Engineer: The target is the bacterial molecular chaperone DnaJ, possibly just one domain of it: MSEAKIAQFLALKEAHPQSEMPRWTLATTYAELGRHDEAIAEFQALISMKPDYCVAYLHMGSSLLEADRPEDAIEVLEQARQLAIDQSHTAPRQEAEMLLEQAREELE
The starting minibinder is: PSKEETIKALKDIIEALEQLQVEATALGAENEQNPEAVKFFFSTYGILASIERIVKKALSEVEKSN

A model of the two together, with the target as the first chain:
Amino acid sequence: MSEAKIAQFLALKEAHPQSEMPRWTLATTYAELGRHDEAIAEFQALISMKPDYCVAYLHMGSSLLEADRPEDAIEVLEQARQLAIDQSHTAPRQEAEMLLEQAREELE
Amino acid sequence: PSKEETIKALKDIIEALEQLQVEATALGAENEQNPEAVKFFFSTYGILASIERIVKKALSEVEKSN
């Protein structure tokens, strides 16, 4: 079921190597399944393709927190917050700020 | 319906949602240079994924029930 969906998204990624969409669907599917290391790798690839992709940093930060890596999450979430401010994206900014608070609490 | 019939129905719904997610992704990737198509993809995929999460939660609860 979910493995069949992943296999199809992988095939779409191979068929459309310049498209962000199959990588996005893979990343979010991996994150939903709790496969956070795989999700982080796909979000990192998305960021490499589009360095100003605020939502990709945001989700990568969320996955890093779920993987118990709050220090790494802070670095990525600060970038998400700054991009959201620069792009006037209120909801992603608020979510980045919330996750930053969570990450800092986990460190102390 | 029986517990087994409910489980099968929920699994069939999940399979249909996942097929729609794959088709939406394919259409989006084929039209990635069109901003309206990209916007439609992210909206549509998001809705389908949200419904799938709800249905998967329901399935989990039924499987745990006696």

Analyst: Every structure and outcome here is computed from a predicted interface, not measured.

Engineer: Binder Ala29 touches target His16 and Pro22, and binder Phe41 touches target Met21 and Thr25. Is changing alanine 29 to lysine and phenylalanine 41 to tyrosine likely to hurt the interaction?

Analyst: Yes, it is predicted to hurt badly, leaving no reliable placement for the binder. Lysine may crowd a site that suits alanine, or tyrosine's hydroxyl may fit poorly. We keep the starting sequence as the working design.

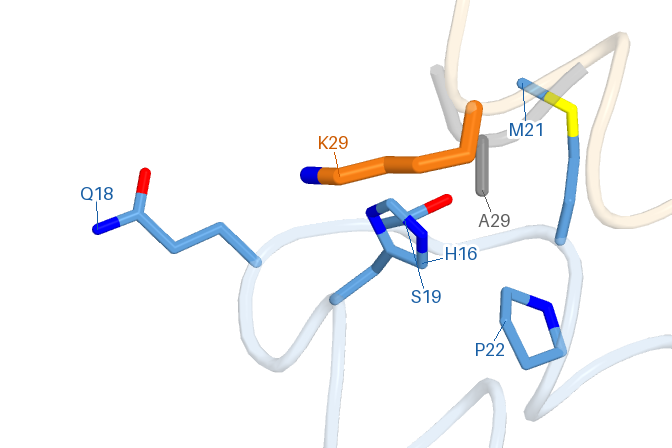
Alanine 29 to lysine, overlaid on the earlier pose near target His16 and Pro22, with the old side chain gray, the new orange and target residues blue. Each close-up shows one of several predicted models, with close polar atoms joined by dashes; the text counts only contacts that most of the models share.

Engineer: Binder Ala26 meets target Leu12, and loop residue Glu32 hydrogen-bonds to target Ser19's backbone. Is the effect of alanine 26 to phenylalanine with glutamate 32 to alanine positive, negative or null?

Analyst: Essentially null in the prediction, so neither is kept. Phe26 still meets Leu12, while Ala32 loses contact, suggesting that the hydrogen bond is dispensable.

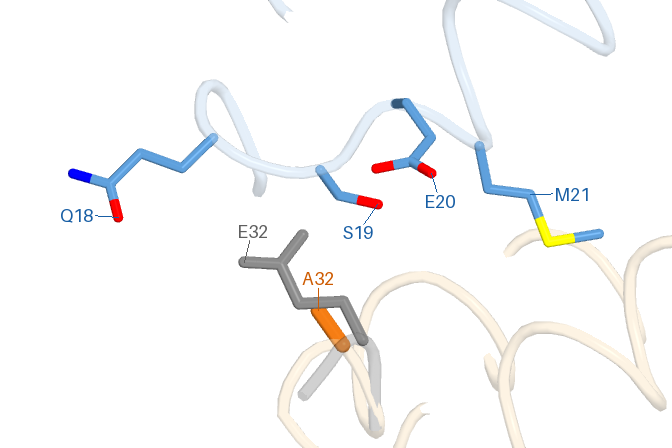
Glutamate 32 to alanine, near target Ser19 and Glu20.

Engineer: Binder Glu18 touches target Met1, hydrogen-bonds to Ser2 and forms a salt bridge with Lys5. Binder Arg53 lies against target Glu32. Would glutamate 18 to aspartate plus arginine 53 to tryptophan improve our design?

Analyst: Yes, a predicted improvement, and this becomes the working design. Asp18 keeps the salt bridge but leaves Met1 and Ser2, Trp53 makes no lasting contact, and binder Tyr45 gains target Met21. The shorter acid may suit Lys5, but neither substitution can be credited alone.

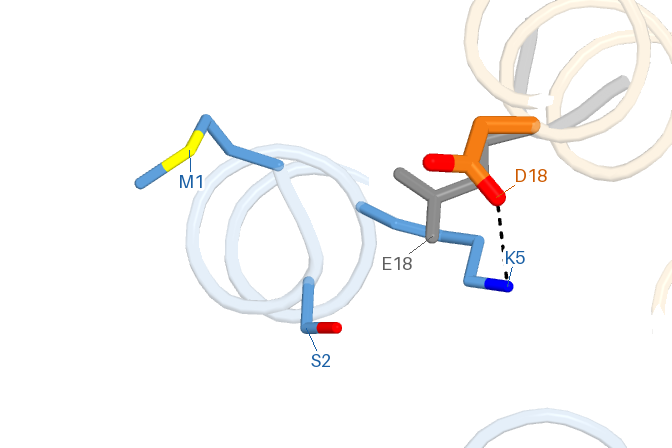
Glutamate 18 to aspartate, beside target Met1, Ser2 and Lys5.

Engineer: Binder Thr25 nestles among target Phe9, Leu12, Met21, Pro22 and Thr25, and binder Ala26 meets Leu12. With threonine 25 to histidine and alanine 26 to methionine, does it hold on as well?

Analyst: No, it is predicted to hold far less well, with no dependable pose. Position 26 has tolerated phenylalanine, so the likelier cause is histidine crowding that largely nonpolar pocket.

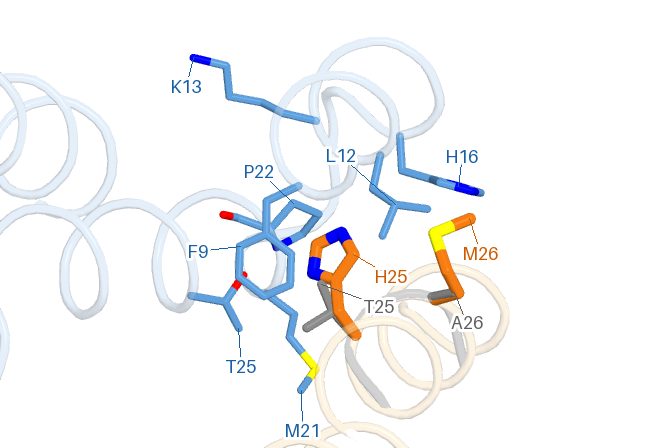
Threonine 25 to histidine and alanine 26 to methionine, overlaid on the earlier pose near target Phe9, Leu12 and Pro22.

Engineer: Binder Glu23 and Trp53 have no steady contacts, and Ala26 meets target Leu12. What is the expected outcome of glutamate 23 to isoleucine, alanine 26 to lysine and tryptophan 53 to arginine?

Analyst: Probably improved binding, and all three enter the working design. Ile23 makes no contact, Lys26 rests on Leu12, presumably through its hydrocarbon stem, and Arg53 regains target Glu32. That restored pairing of opposite charges may help, though its share is unknown.

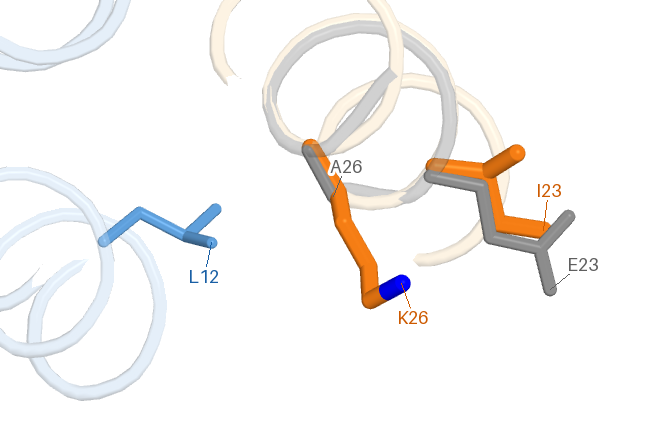
Alanine 26 to lysine and glutamate 23 to isoleucine, with target Leu12.

Engineer: Binder Lys8 and Gln33 don't engage the target. Are lysine 8 to glutamate and glutamine 33 to lysine likely to hurt?

Analyst: No, the interaction probably stays the same, and neither is kept. Both new charges remain clear of the target.

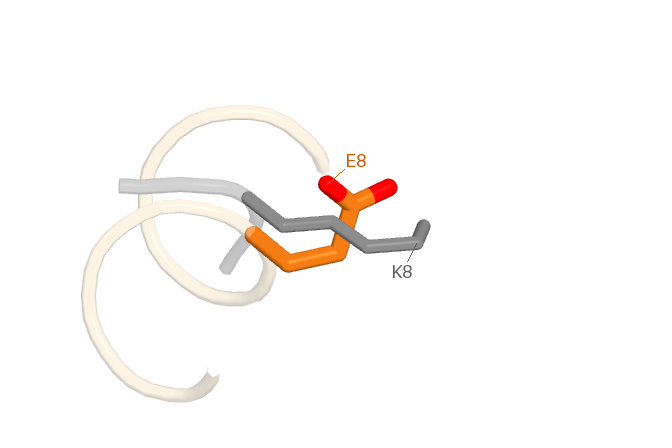
Lysine 8 to glutamate, with no target residue nearby.

Engineer: Binder Ser50 and Glu61, like Lys8, lack target contacts. What effect does lysine 8 to glutamate have alongside serine 50 to lysine and glutamate 61 to isoleucine?

Analyst: About null, as computed, so the working design stands. None reaches the target, which probably explains the tolerance.

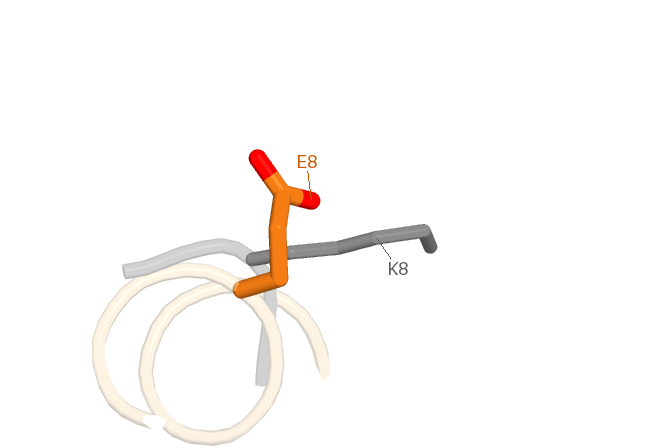
Lysine 8 to glutamate, out of the target's reach.

Engineer: Binder Gln21 hydrogen-bonds to target Lys5, binder Glu32 touches Ser19, and binder Phe42 sits against Glu20, Met21 and Trp24. Would glutamine 21 to tyrosine, glutamate 32 to proline and phenylalanine 42 to leucine be an improvement?

Analyst: No, a large predicted setback, with no trustworthy pose. Leucine may underfill the aromatic site, tyrosine may disrupt the Lys5 bond, and proline may constrain the loop.

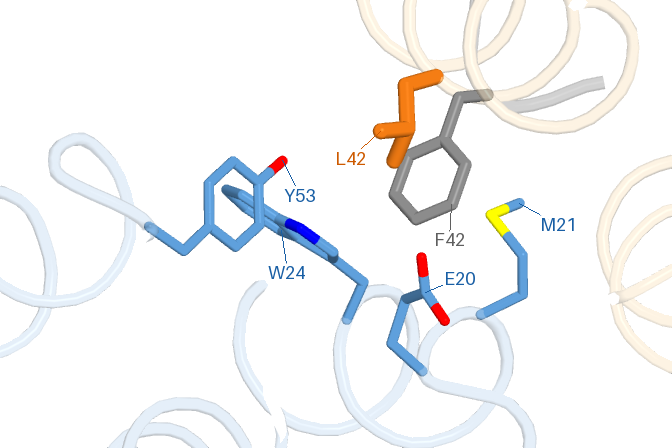
Phenylalanine 42 to leucine, near target Glu20, Met21 and Trp24.

Engineer: Binder Asp18 and Glu52 both form salt bridges with target Lys5, Glu52 also lies near target Glu32, and binder Val38 grazes Glu20. Does the grip survive aspartate 18 to threonine, valine 38 to alanine and glutamate 52 to aspartate?

Analyst: Not fully: predicted binding is weaker, so we drop them. Thr18 still touches Lys5, Ala38 loses contact, and Asp52 stays near the like-charged target Glu32. Both salt bridges vanish, the likeliest cause, and binder Gln21 and Val22 no longer press against Lys5.

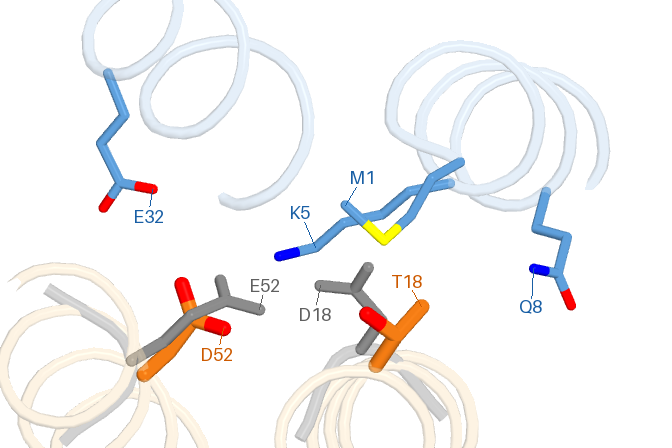
Aspartate 18 to threonine and glutamate 52 to aspartate, near target Lys5 and Glu32.

Engineer: Binder Val22 contacts target Lys5, Gln8 and Phe9. What should we expect from valine 22 to lysine, with the Lys5 partners changed by aspartate 18 to glutamine and glutamate 52 to aspartate?

Analyst: Probably greatly diminished binding, and the model cannot settle on a pose. Removing one acid, shortening another and adding a positive charge plausibly turns this patch against Lys5.

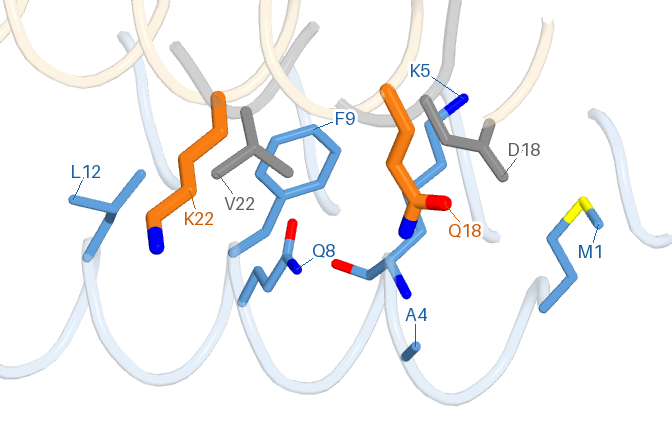
Valine 22 to lysine and aspartate 18 to glutamine, near target Lys5, Gln8 and Phe9.

Engineer: Binder Gln21 bonds to target Lys5, while binder Tyr45 lies against target Trp24 and Thr25 and hydrogen-bonds to Thr28. Are glutamine 21 to glutamate and tyrosine 45 to glycine likely to hurt?

Analyst: Yes, severely, by prediction. Glu21 gains a salt bridge with Lys5, but Gly45 touches nothing. Losing the ring and its hydroxyl probably outweighs the new charge pair, and glycine may also loosen the second helix.

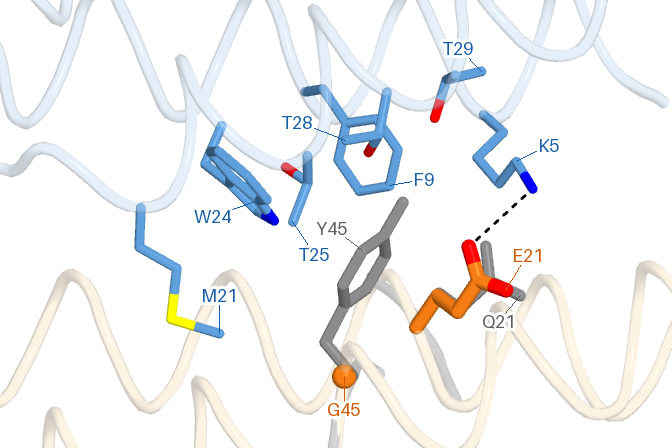
Tyrosine 45 to glycine and glutamine 21 to glutamate, with target Lys5, Trp24 and Thr28.

Engineer: Binder Ala29 meets target His16 and Pro22, Val38 brushes target Glu20, and Phe42 covers target Glu20, Met21 and Trp24. How do alanine 29 to asparagine, valine 38 to arginine and phenylalanine 42 to lysine affect affinity?

Analyst: The predicted effect is strongly negative, with no credible pose. Any attraction to Glu20 apparently cannot offset losing the ring or enlarging position 29.

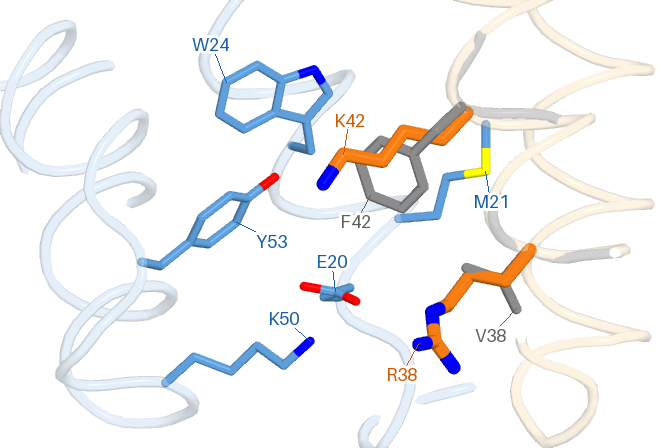
Phenylalanine 42 to lysine and valine 38 to arginine, overlaid on the earlier pose near target Glu20, Met21 and Trp24.

Engineer: Binder Gln21, Lys26 and Ala29 meet target Lys5, Leu12 and the His16–Pro22 pair, respectively. Would glutamine 21 to tryptophan, lysine 26 to leucine and alanine 29 to histidine improve things?

Analyst: No, a major predicted setback, leaving the placement uncertain. Position 26 has accepted varied side chains, so bulk at 21 or 29 is more suspect.

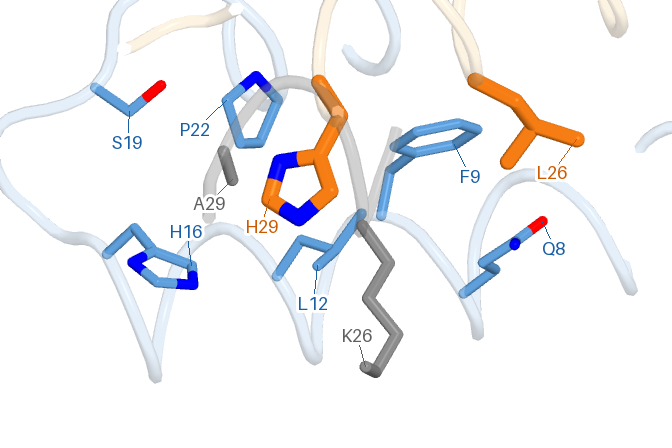
Alanine 29 to histidine and lysine 26 to leucine, near target Leu12, His16 and Pro22.

Engineer: Binder Ala49 and Ile54 make no regular target contact. Does it hold as well with alanine 49 to valine and isoleucine 54 to alanine?

Analyst: Yes, about as well in the model, and neither is adopted. Both stay off the target. A hydrogen bond appears between binder Thr25 and target Thr25, without evident benefit.

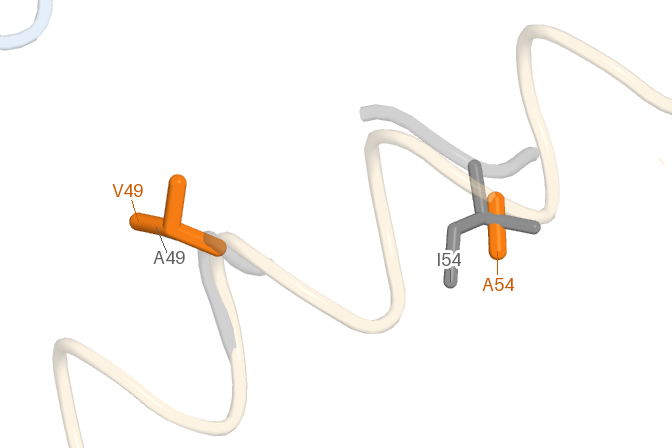
Alanine 49 to valine and isoleucine 54 to alanine, with no target residue nearby.

Engineer: Binder Thr25 fills the pocket by target Leu12 and Pro22, Glu30 skims target His16, and binder Glu32 touches Ser19. What is expected from threonine 25 to tryptophan, glutamate 30 to histidine and glutamate 32 to serine?

Analyst: Probably much weaker binding, with no convincing pose. The other positions are peripheral, so tryptophan overfilling the pocket seems the likeliest reason.

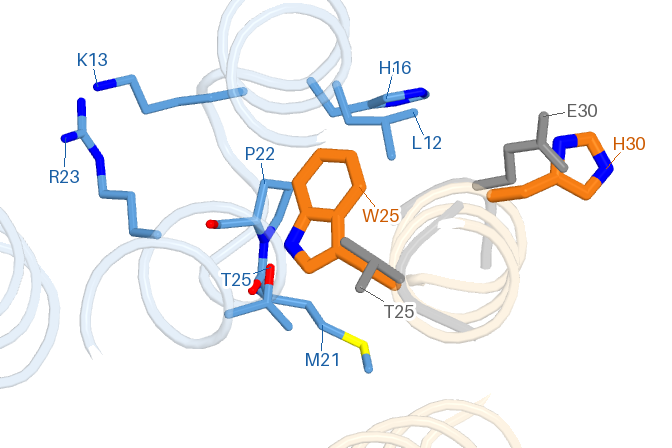
Threonine 25 to tryptophan and glutamate 30 to histidine, overlaid on the earlier pose near target Leu12, His16 and Pro22.

Engineer: Binder Thr25 and Phe42 both touch target Met21, and binder Glu32 meets Ser19. Are threonine 25 to arginine, glutamate 32 to leucine and phenylalanine 42 to methionine likely to hurt?

Analyst: Yes, the predicted loss is large, and no pose is reliable. Arginine would put a long, charged chain in a nonpolar pocket, and methionine may poorly replace a flat ring.

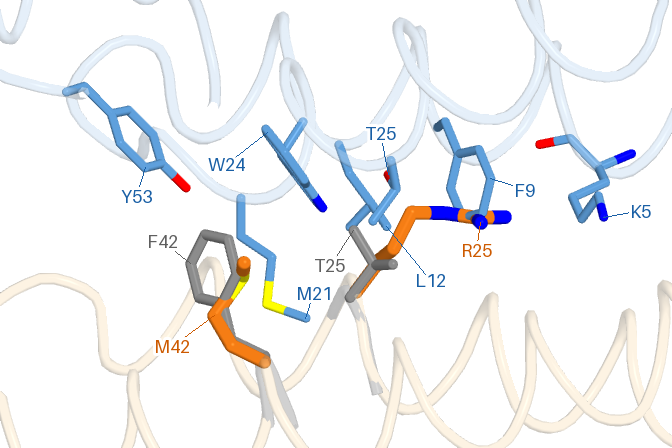
Threonine 25 to arginine and phenylalanine 42 to methionine, overlaid on the earlier pose near target Phe9, Met21 and Trp24.

Engineer: Binder Asp18 pairs with target Lys5, Glu30 lightly touches target His16, and Phe42 meets target Glu20, Met21 and Trp24. What effect do aspartate 18 to asparagine, glutamate 30 to alanine and phenylalanine 42 to tyrosine have?

Analyst: Strongly negative, as predicted, and the binder shifts. Asn18 touches Lys5 and Phe9 without a salt bridge, Ala30 loses contact, and binder Gln21 lets go of Lys5. Tyr42 leaves Trp24 and hydrogen-bonds to target Tyr53. The lost charge or the added hydroxyl could drive the shift.

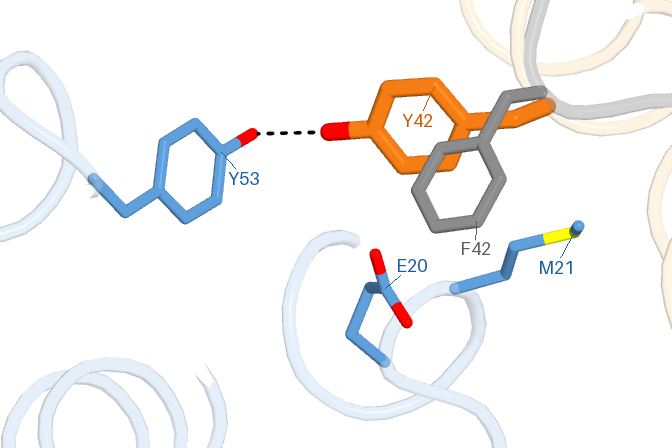
Phenylalanine 42 to tyrosine near target Glu20, Met21 and Tyr53, with the old binder overlaid on the new pose.

Engineer: Binder Gln33 and Ala49 have no steady target partners. Would glutamine 33 to lysine with alanine 49 to valine be an improvement?

Analyst: No, it is predicted to be a lateral change, so neither is kept. Lys33 stays clear and Val49 only grazes target Glu32, probably too lightly to matter.

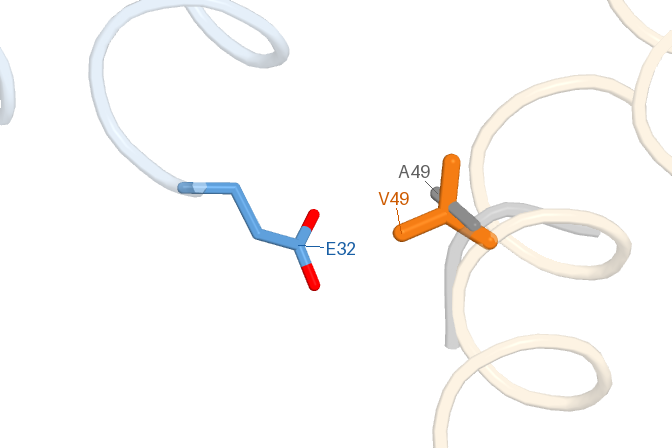
Alanine 49 to valine, beside target Glu32.

Engineer: Which design is best overall?

Analyst: The working design, which carries glutamate 18 to aspartate, glutamate 23 to isoleucine and alanine 26 to lysine, and has a confidently modelled interface with better predicted binding than the start: PSKEETIKALKDIIEALDQLQVIATKLGAENEQNPEAVKFFFSTYGILASIERIVKKALSEVEKSN

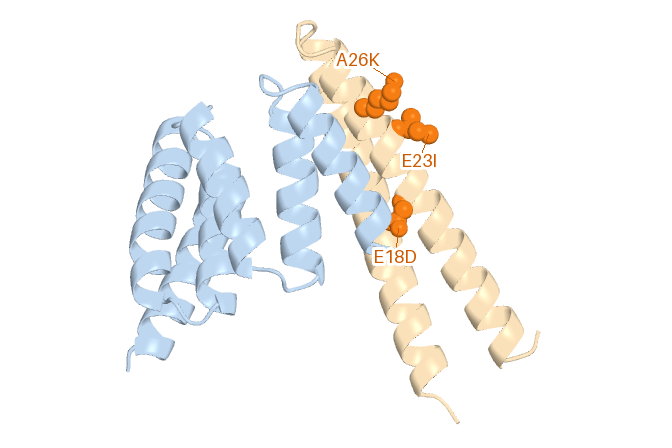
The final complex, with the target pale blue, the binder pale orange and side chains differing from the start as orange spheres.

Engineer: What does this target want from a binder?

Analyst: The predictions favor surrounding target Lys5 with binder Asp18, Glu52 and the hydrogen-bonding Gln21. They favor compact side chains on the first helix: Val22 against target Phe9, Thr25 in the pocket by Leu12 and Met21, and Ala29 against His16 and Pro22. On the second helix, they favor Phe41, Phe42 and Tyr45 over target Met21 and Trp24, with Tyr45 bonding to Thr28 and Arg53 beside target Glu32. Binder position 26 appears tolerant, as do most tested positions away from the interface.

They disfavor neutralizing position 18, enlarging 21, 25 or 29, putting positive charge at 22, and replacing those aromatic residues, even with close relatives. Because every variant combines substitutions, each preference remains an inference.